The target is the anti-sigma F factor antagonist.

Target sequence: MVNYSLEHKNLYIEFMCSELDHHVANEIREEIDNLLSVNQVKNVVFNFENINFMDSSGIGVIIGRYKKISNEGGRVSVINISSRVKKIFDLSGLNKIIGIYDTYEEALSSL

Starting nanobody: EVQLVESGGGVVQPGGSLRLSCVASRIIFSLIPMAWYRQTPGNQRDWLATIGVDGKTNYADSVKGRFTVSRDNAKNTVYLQMNSLRPEDTALYYCRDKIYRYWGQGTLVTVSS

Folding the sequences together gives this model.
């Protein structure tokens, strides 16, 4: 459900689904948590390029990973978010705790 | 600046096979997920396949079972093996790095009888 890369404790995650919702949330949560448990990760960058929709379960996946990373002094960022999904993101308040950028380089530069 | 150079395109008959290559430079290739796309005139680039750093692959439904993506990290190269080609597979084929999102210039595949 996710594709990933890890370099210098920065974990890149690409969602391989079109909707981040209750159908996939548990599987995606488990995949990301496994990556976090077996690697040293300080920062996470989520690539939303494939995501066209997100429900409360999807928001929960993002918030839960934000809390895990923030507790260890790290940061969570999002790139490639569509205008539709950004509205959902903003209405849920995620934009107040997670930076949104156009590129991976911009997300890393903000760290 | 990532540089991606596709090759291996050409003219092939329906039912035939073709292997595309994409050589990447100026990146740590082993740390980069790679993808293949294709484009016909007047249309958006369509995603075909992604290969992760761990070798896991994902495919668009339109090419599952016919196309295979692979990588050779020693050669900084990603491949697309295309089998059972159809006229509708005629397109300009691009590789892409999924992190920095650079495109190659593409390689043309023409499937015609």

The changes in binding described here, like the structures, were computed; none was measured in an experiment.

## Step 1: Y100R

The change replaced the tyrosine at position 100, counting sequentially along the nanobody chain, with arginine. In the predictions, variant Y100R behaved as a compromised binder, so the starting design remained the parent. Y100 is in CDR3, where it lay against the target's Y104 and E105, neighbors on a helix. The model gave no dependable placement for R100, so its new contacts can't be read. A plausible reason is the loss of the aromatic ring beside Y104, which a positive charge near E105 did not make good.

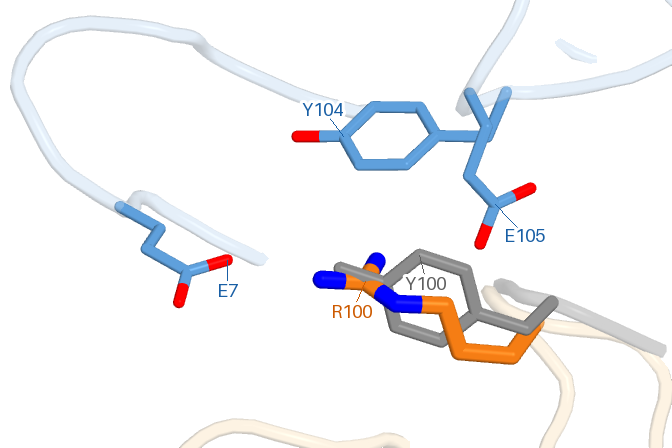
Close-up of Y100R, with the old side chain in gray, the new one in orange and the target's E7, Y104 and E105 in blue. Each close-up shows one of several predicted models, with close polar atoms joined by dashes; some don't hold up in repeat predictions, and the text doesn't count them.

## Step 2: D54T

With D54T, the binder was expected to bind less tightly, and the parent was kept. D54 belongs to CDR2 and rested against Y4, on a strand of the target. Threonine removes the negative charge and is slightly smaller, and either difference could matter. The variant's pose was too uncertain to show what became of the contact with Y4, so the cause stays open.

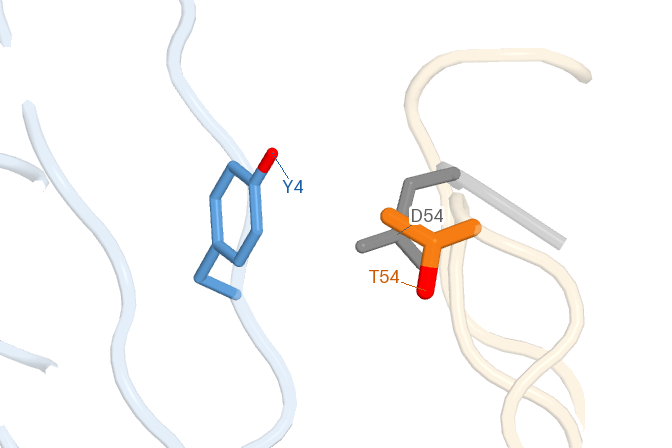
Close-up of D54T, with the target's Y4.

## Step 3: L31K

The L31K variant should bind the target more tightly than the parent, by a plain margin in the predictions, and it became the new parent. In CDR1, L31 made a hydrogen bond through its backbone to the target's S5, while its side chain lay against E7. K31 kept the backbone bond but lost the listed contact with E7. Lysine's positive charge may simply suit the neighborhood of an acidic residue better than leucine's greasy side chain, though no salt bridge was modelled.

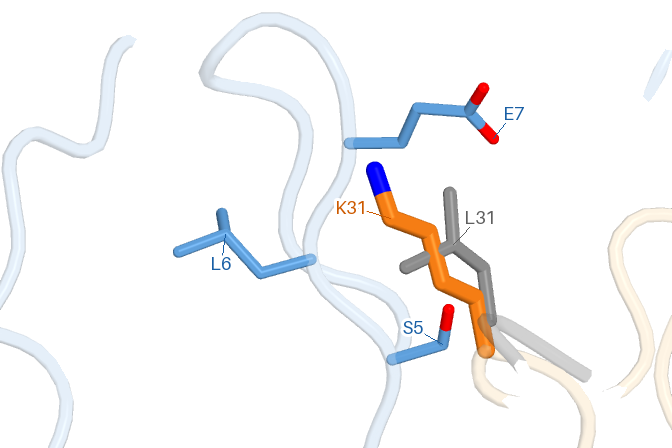
Close-up of L31K, with the target's S5, L6 and E7.

## Step 4: I28L

Variant I28L behaved, as modelled, as a binder equivalent to the parent, which therefore stayed in place. I28, also in CDR1, only grazed the target's E7, and L28 did the same. Isoleucine and leucine are both uncharged and equal in size, so swapping one for the other probably offered E7 nothing new.

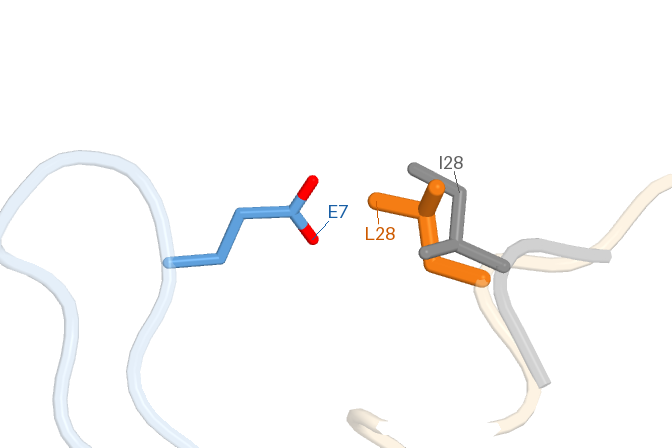
Close-up of I28L, with the target's E7.

## Step 5: G52A

With G52A, the binder was expected to bind far less tightly, and the change was dropped. G52 is in CDR2, where it made only slight contact with N3, on a strand of the target. Alanine adds a single methyl group. The variant had no trustworthy pose, but so large a predicted loss from so small an addition suggests that this spot has little room for a side chain.

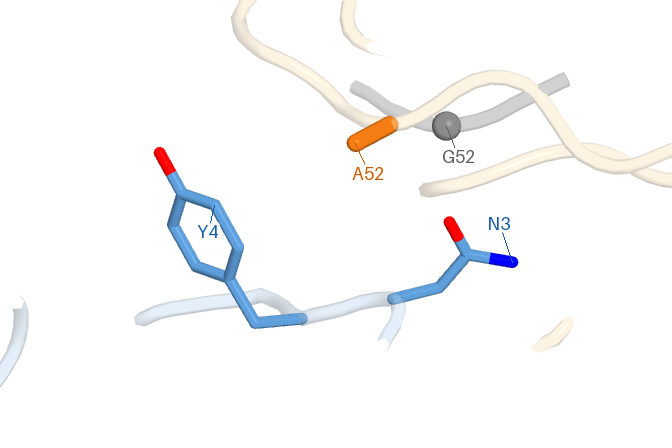
Close-up of G52A, with the target's N3 and Y4.

## Step 6: Y100M

The Y100M variant should bind the target far less tightly than the parent, according to the model, and the parent stood. This was a second change at the CDR3 tyrosine that lay against Y104 and E105. Methionine is hydrophobic and fairly long but has no aromatic ring. Its placement was unreliable, yet the result fits the inference from Y100R that the ring itself matters here.

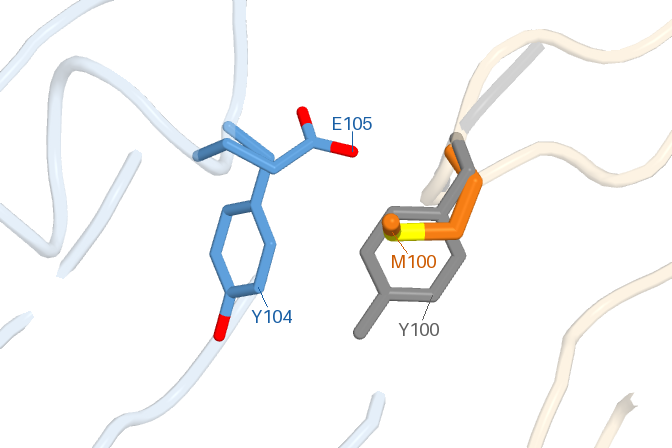
Close-up of Y100M, with the target's Y104 and E105.

## Step 7: V53I

Variant V53I behaved as an improved binder in the predictions, and it was carried forward, so the parent now held L31K and V53I. V53 sat against the target's Y4 from CDR2, and I53 kept that contact. Isoleucine is one methylene group larger than valine, so the likely gain is a little more hydrophobic surface against the tyrosine.

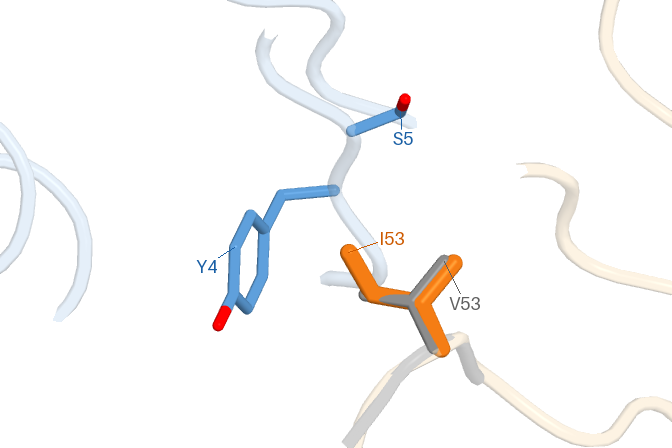
Close-up of V53I, with the target's Y4 and S5.

## Step 8: Y100P

With Y100P, the binder was expected to bind far less tightly, and the parent did not change. Once more the residue replaced was the tyrosine against Y104 and E105. Proline is much smaller, has no aromatic ring and stiffens the backbone. The model could not settle the variant's pose, so these effects can't be separated, but losing the ring is a change it shares with Y100R and Y100M.

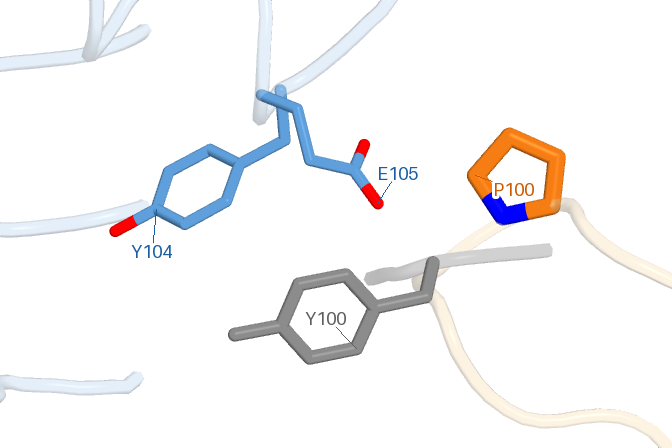
Close-up of Y100P, the variant laid onto the earlier design's pose, with the target's Y104 and E105.

## Step 9: N58D

The N58D variant should bind the target less tightly than the parent, by the model's estimate, and it was set aside. N58, in CDR2, rested against M16, in a loop of the target. D58 scarcely reached that methionine. Asparagine and aspartate are nearly the same size, so the added negative charge is the likely culprit: a charged group gains little beside a hydrophobic side chain.

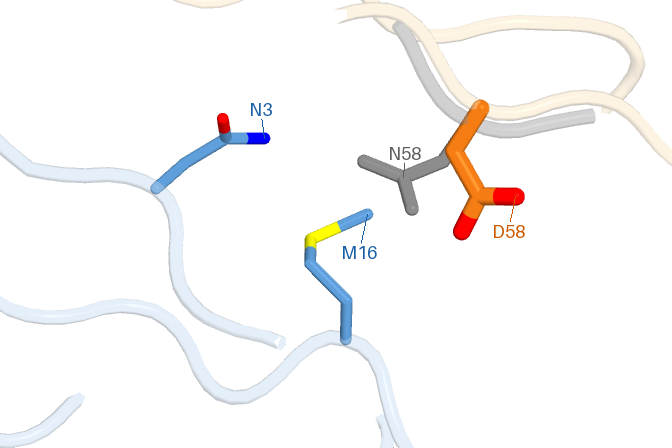
Close-up of N58D, with the target's N3 and M16.

## Step 10: I32T

Variant I32T behaved as a binder equivalent to the parent in the predictions, and the parent was retained. I32 is in CDR1 but held no lasting contact with the target, and neither did T32. Exchanging a hydrophobic side chain for a smaller, polar one probably counted for little because the residue does not take part in the interface.

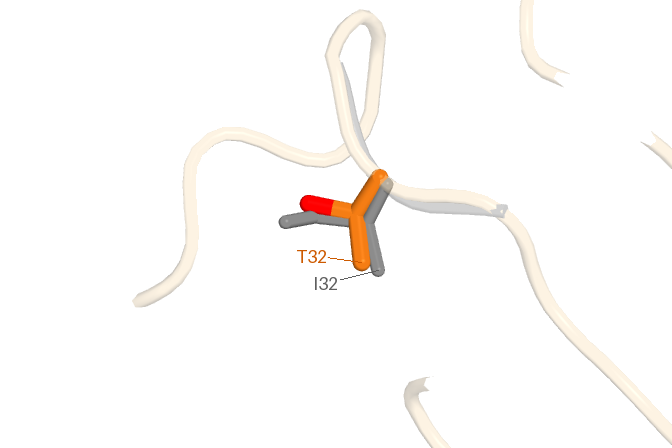
Close-up of I32T, where no target residue is close enough to be drawn.

## Step 11: K31S

With K31S, the binder was expected to bind less tightly, so K31 stayed in the parent. This change revisited the lysine brought in by L31K. S31 still made the backbone hydrogen bond to the target's S5, so that bond can't account for the loss. The difference must lie elsewhere, probably in the side chain: serine is short and has no positive charge to offer near E7.

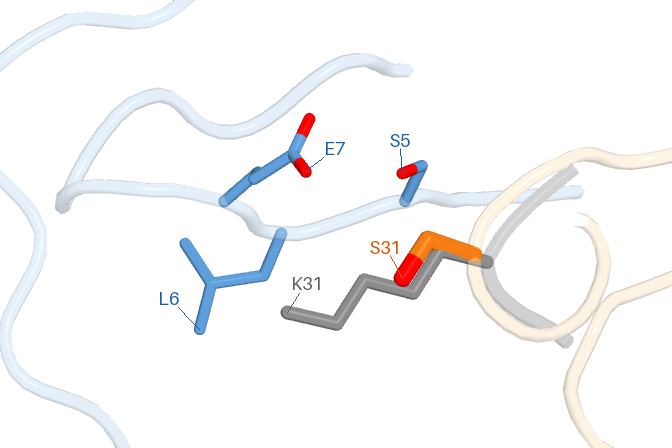
Close-up of K31S, with the target's S5, L6 and E7.

## Step 12: I99S

The I99S variant should bind the target far less tightly than the parent, as computed, and it went no further. I99, in CDR3 beside Y100, lay against two target tyrosines, Y12 and Y104. Serine is small and polar, so it probably gave up most of that hydrophobic contact. No firm pose was available to confirm this.

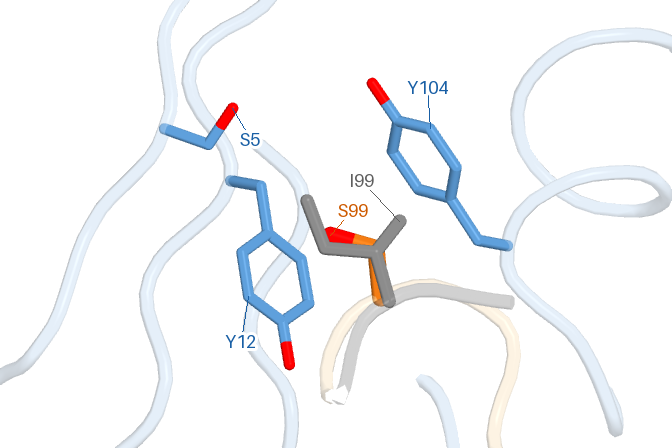
Close-up of I99S, with the target's S5, Y12 and Y104.

## Step 13: G52D

Variant G52D behaved as a badly compromised binder in the predictions, and the parent held. This was the CDR2 glycine that just brushed N3. Aspartate brings both bulk and a negative charge, and its pose was not well defined. Since uncharged alanine also did great harm here, charge is not needed to explain the loss; having any side chain at all may be enough.

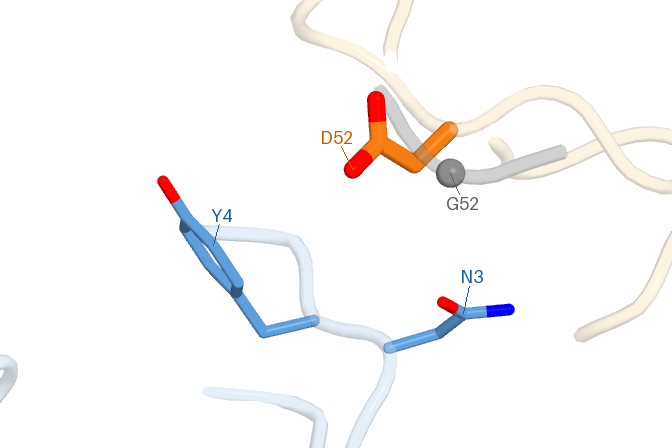
Close-up of G52D, with the target's N3 and Y4.

## Step 14: I28K

With I28K, the binder was expected to bind more tightly, and the change joined L31K and V53I in the parent. I28 had only skimmed E7. K28 lay against that glutamate and formed a salt bridge with it. Pairing opposite charges is the natural explanation, and it agrees with I28L, where an uncharged replacement made no difference.

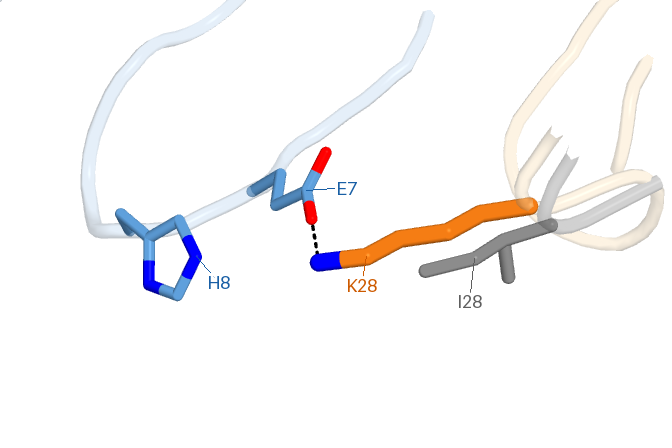
Close-up of I28K, with the target's E7 and H8.

## Step 15: R101N

The R101N variant should bind the target far more tightly than the parent, on the model's reckoning, and it was carried forward. R101, in CDR3, had formed a salt bridge with the target's E49 and rested against N80. N101 held no steady contact with the target, but the binder's R96 now formed a salt bridge with E49. That handover may explain why losing R101 was tolerated. It does not explain such a large predicted gain, which the contacts leave open.

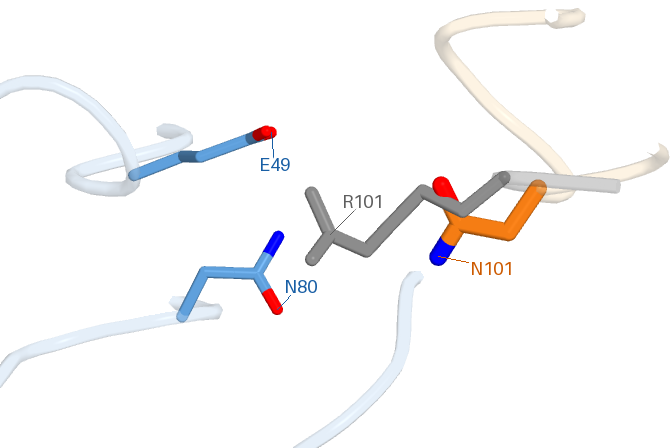
Close-up of R101N, with the target's E49 and N80.

## Step 16: G52T

Variant G52T behaved as a severely compromised binder in the predictions, so glycine stayed. T52 lay against N3 where G52 had hardly met it, and the binder's P33 also came to rest on N3. More contact therefore did not mean better predicted binding. Threonine's bulk may have cost more than its new contact returned.

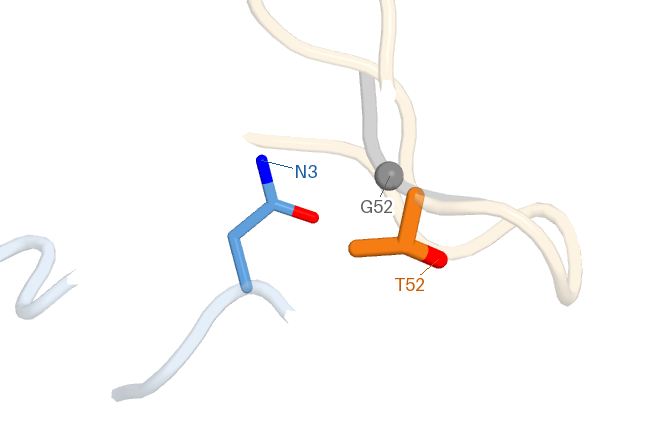
Close-up of G52T, with the target's N3.

## Step 17: G52S

With G52S, the binder was expected to bind less tightly, and the parent was unchanged. S52 met N3 as lightly as glycine had, while P33 again settled against N3. The drop was plain but not as large as with alanine, aspartate or threonine. Size alone doesn't explain that order, since alanine is smaller than serine, but every side chain tried here was unfavorable.

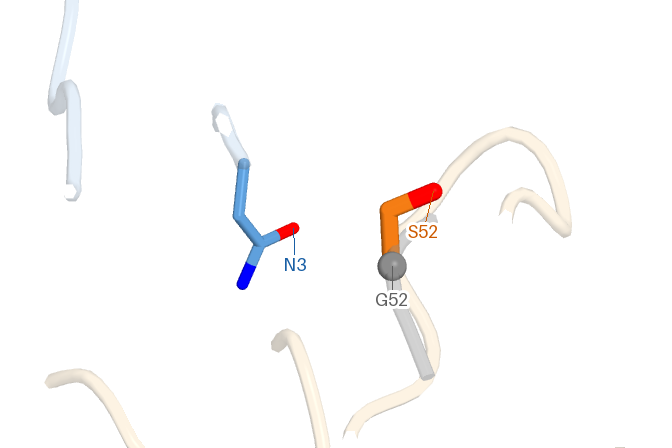
Close-up of G52S, with the target's N3.

## Step 18: Y100K

The Y100K variant should bind the target far less tightly than the parent, by prediction, and it was not kept. Here the new contacts were readable: K100 formed a salt bridge with E105 and lay against it, but contact with Y104 was gone. A well-matched charge pair evidently did not replace what tyrosine supplied, which again points to the aromatic ring.

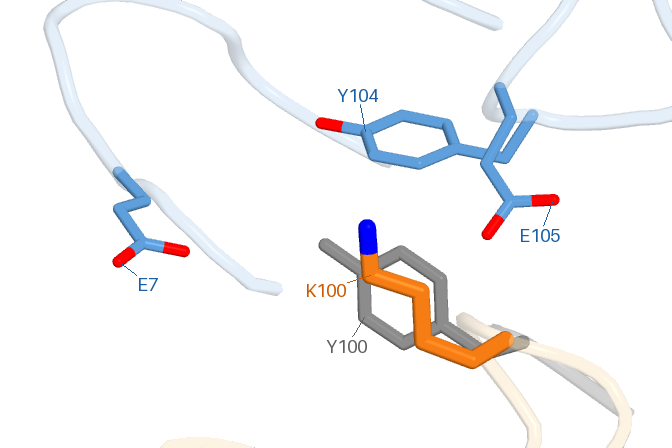
Close-up of Y100K, with the target's E7, Y104 and E105.

## The final design

The best design carried I28K, L31K, V53I and R101N, and was predicted to bind far more tightly than the starting nanobody.

Final nanobody: EVQLVESGGGVVQPGGSLRLSCVASRIKFSKIPMAWYRQTPGNQRDWLATIGIDGKTNYADSVKGRFTVSRDNAKNTVYLQMNSLRPEDTALYYCRDKIYNYWGQGTLVTVSS

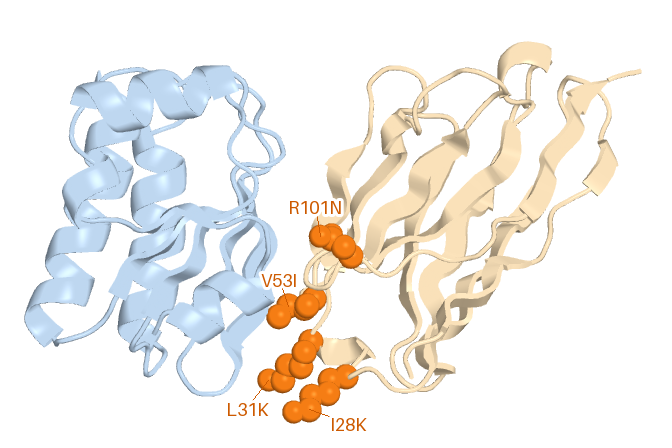
The whole final complex, with the target in pale blue, the binder in pale orange and the side chains that differ from the start shown as orange spheres.

## What this target wants from a binder

The predictions favor a hydrophobic and aromatic center in CDR3. Position 99 needs a sizeable hydrophobic side chain against Y12 and Y104; isoleucine served, and serine did not. Position 100 needs tyrosine against Y104 and E105. Arginine, lysine, methionine and proline all fell short, so neither charge nor greasiness alone was an adequate substitute.

Around this center, the target's acidic residues favor positive charge in the right places. Lysine at 28 pairs with E7, and lysine at 31 was preferred to both leucine and serine, though its benefit is less well explained. In the final model, K98 bridges E14 and E49, and R96 also pairs with E49. Neither residue was varied, so their importance is inferred from contacts alone. Positive charge is not welcome everywhere: asparagine was strongly preferred to arginine at 101, for reasons that remain unclear.

In CDR2, the predictions favor isoleucine at 53 against Y4, aspartate over threonine at 54, and uncharged asparagine over aspartate at 58, beside M16. Position 52 should stay glycine, since all four replacements were predicted to weaken binding, even the one that gained contact with N3. Position 32, away from the interface, tolerated both isoleucine and threonine.

Above all, the predictions advise against trading the tyrosine at 100 for a charge, putting any side chain at 52, or judging a change by its number of contacts alone.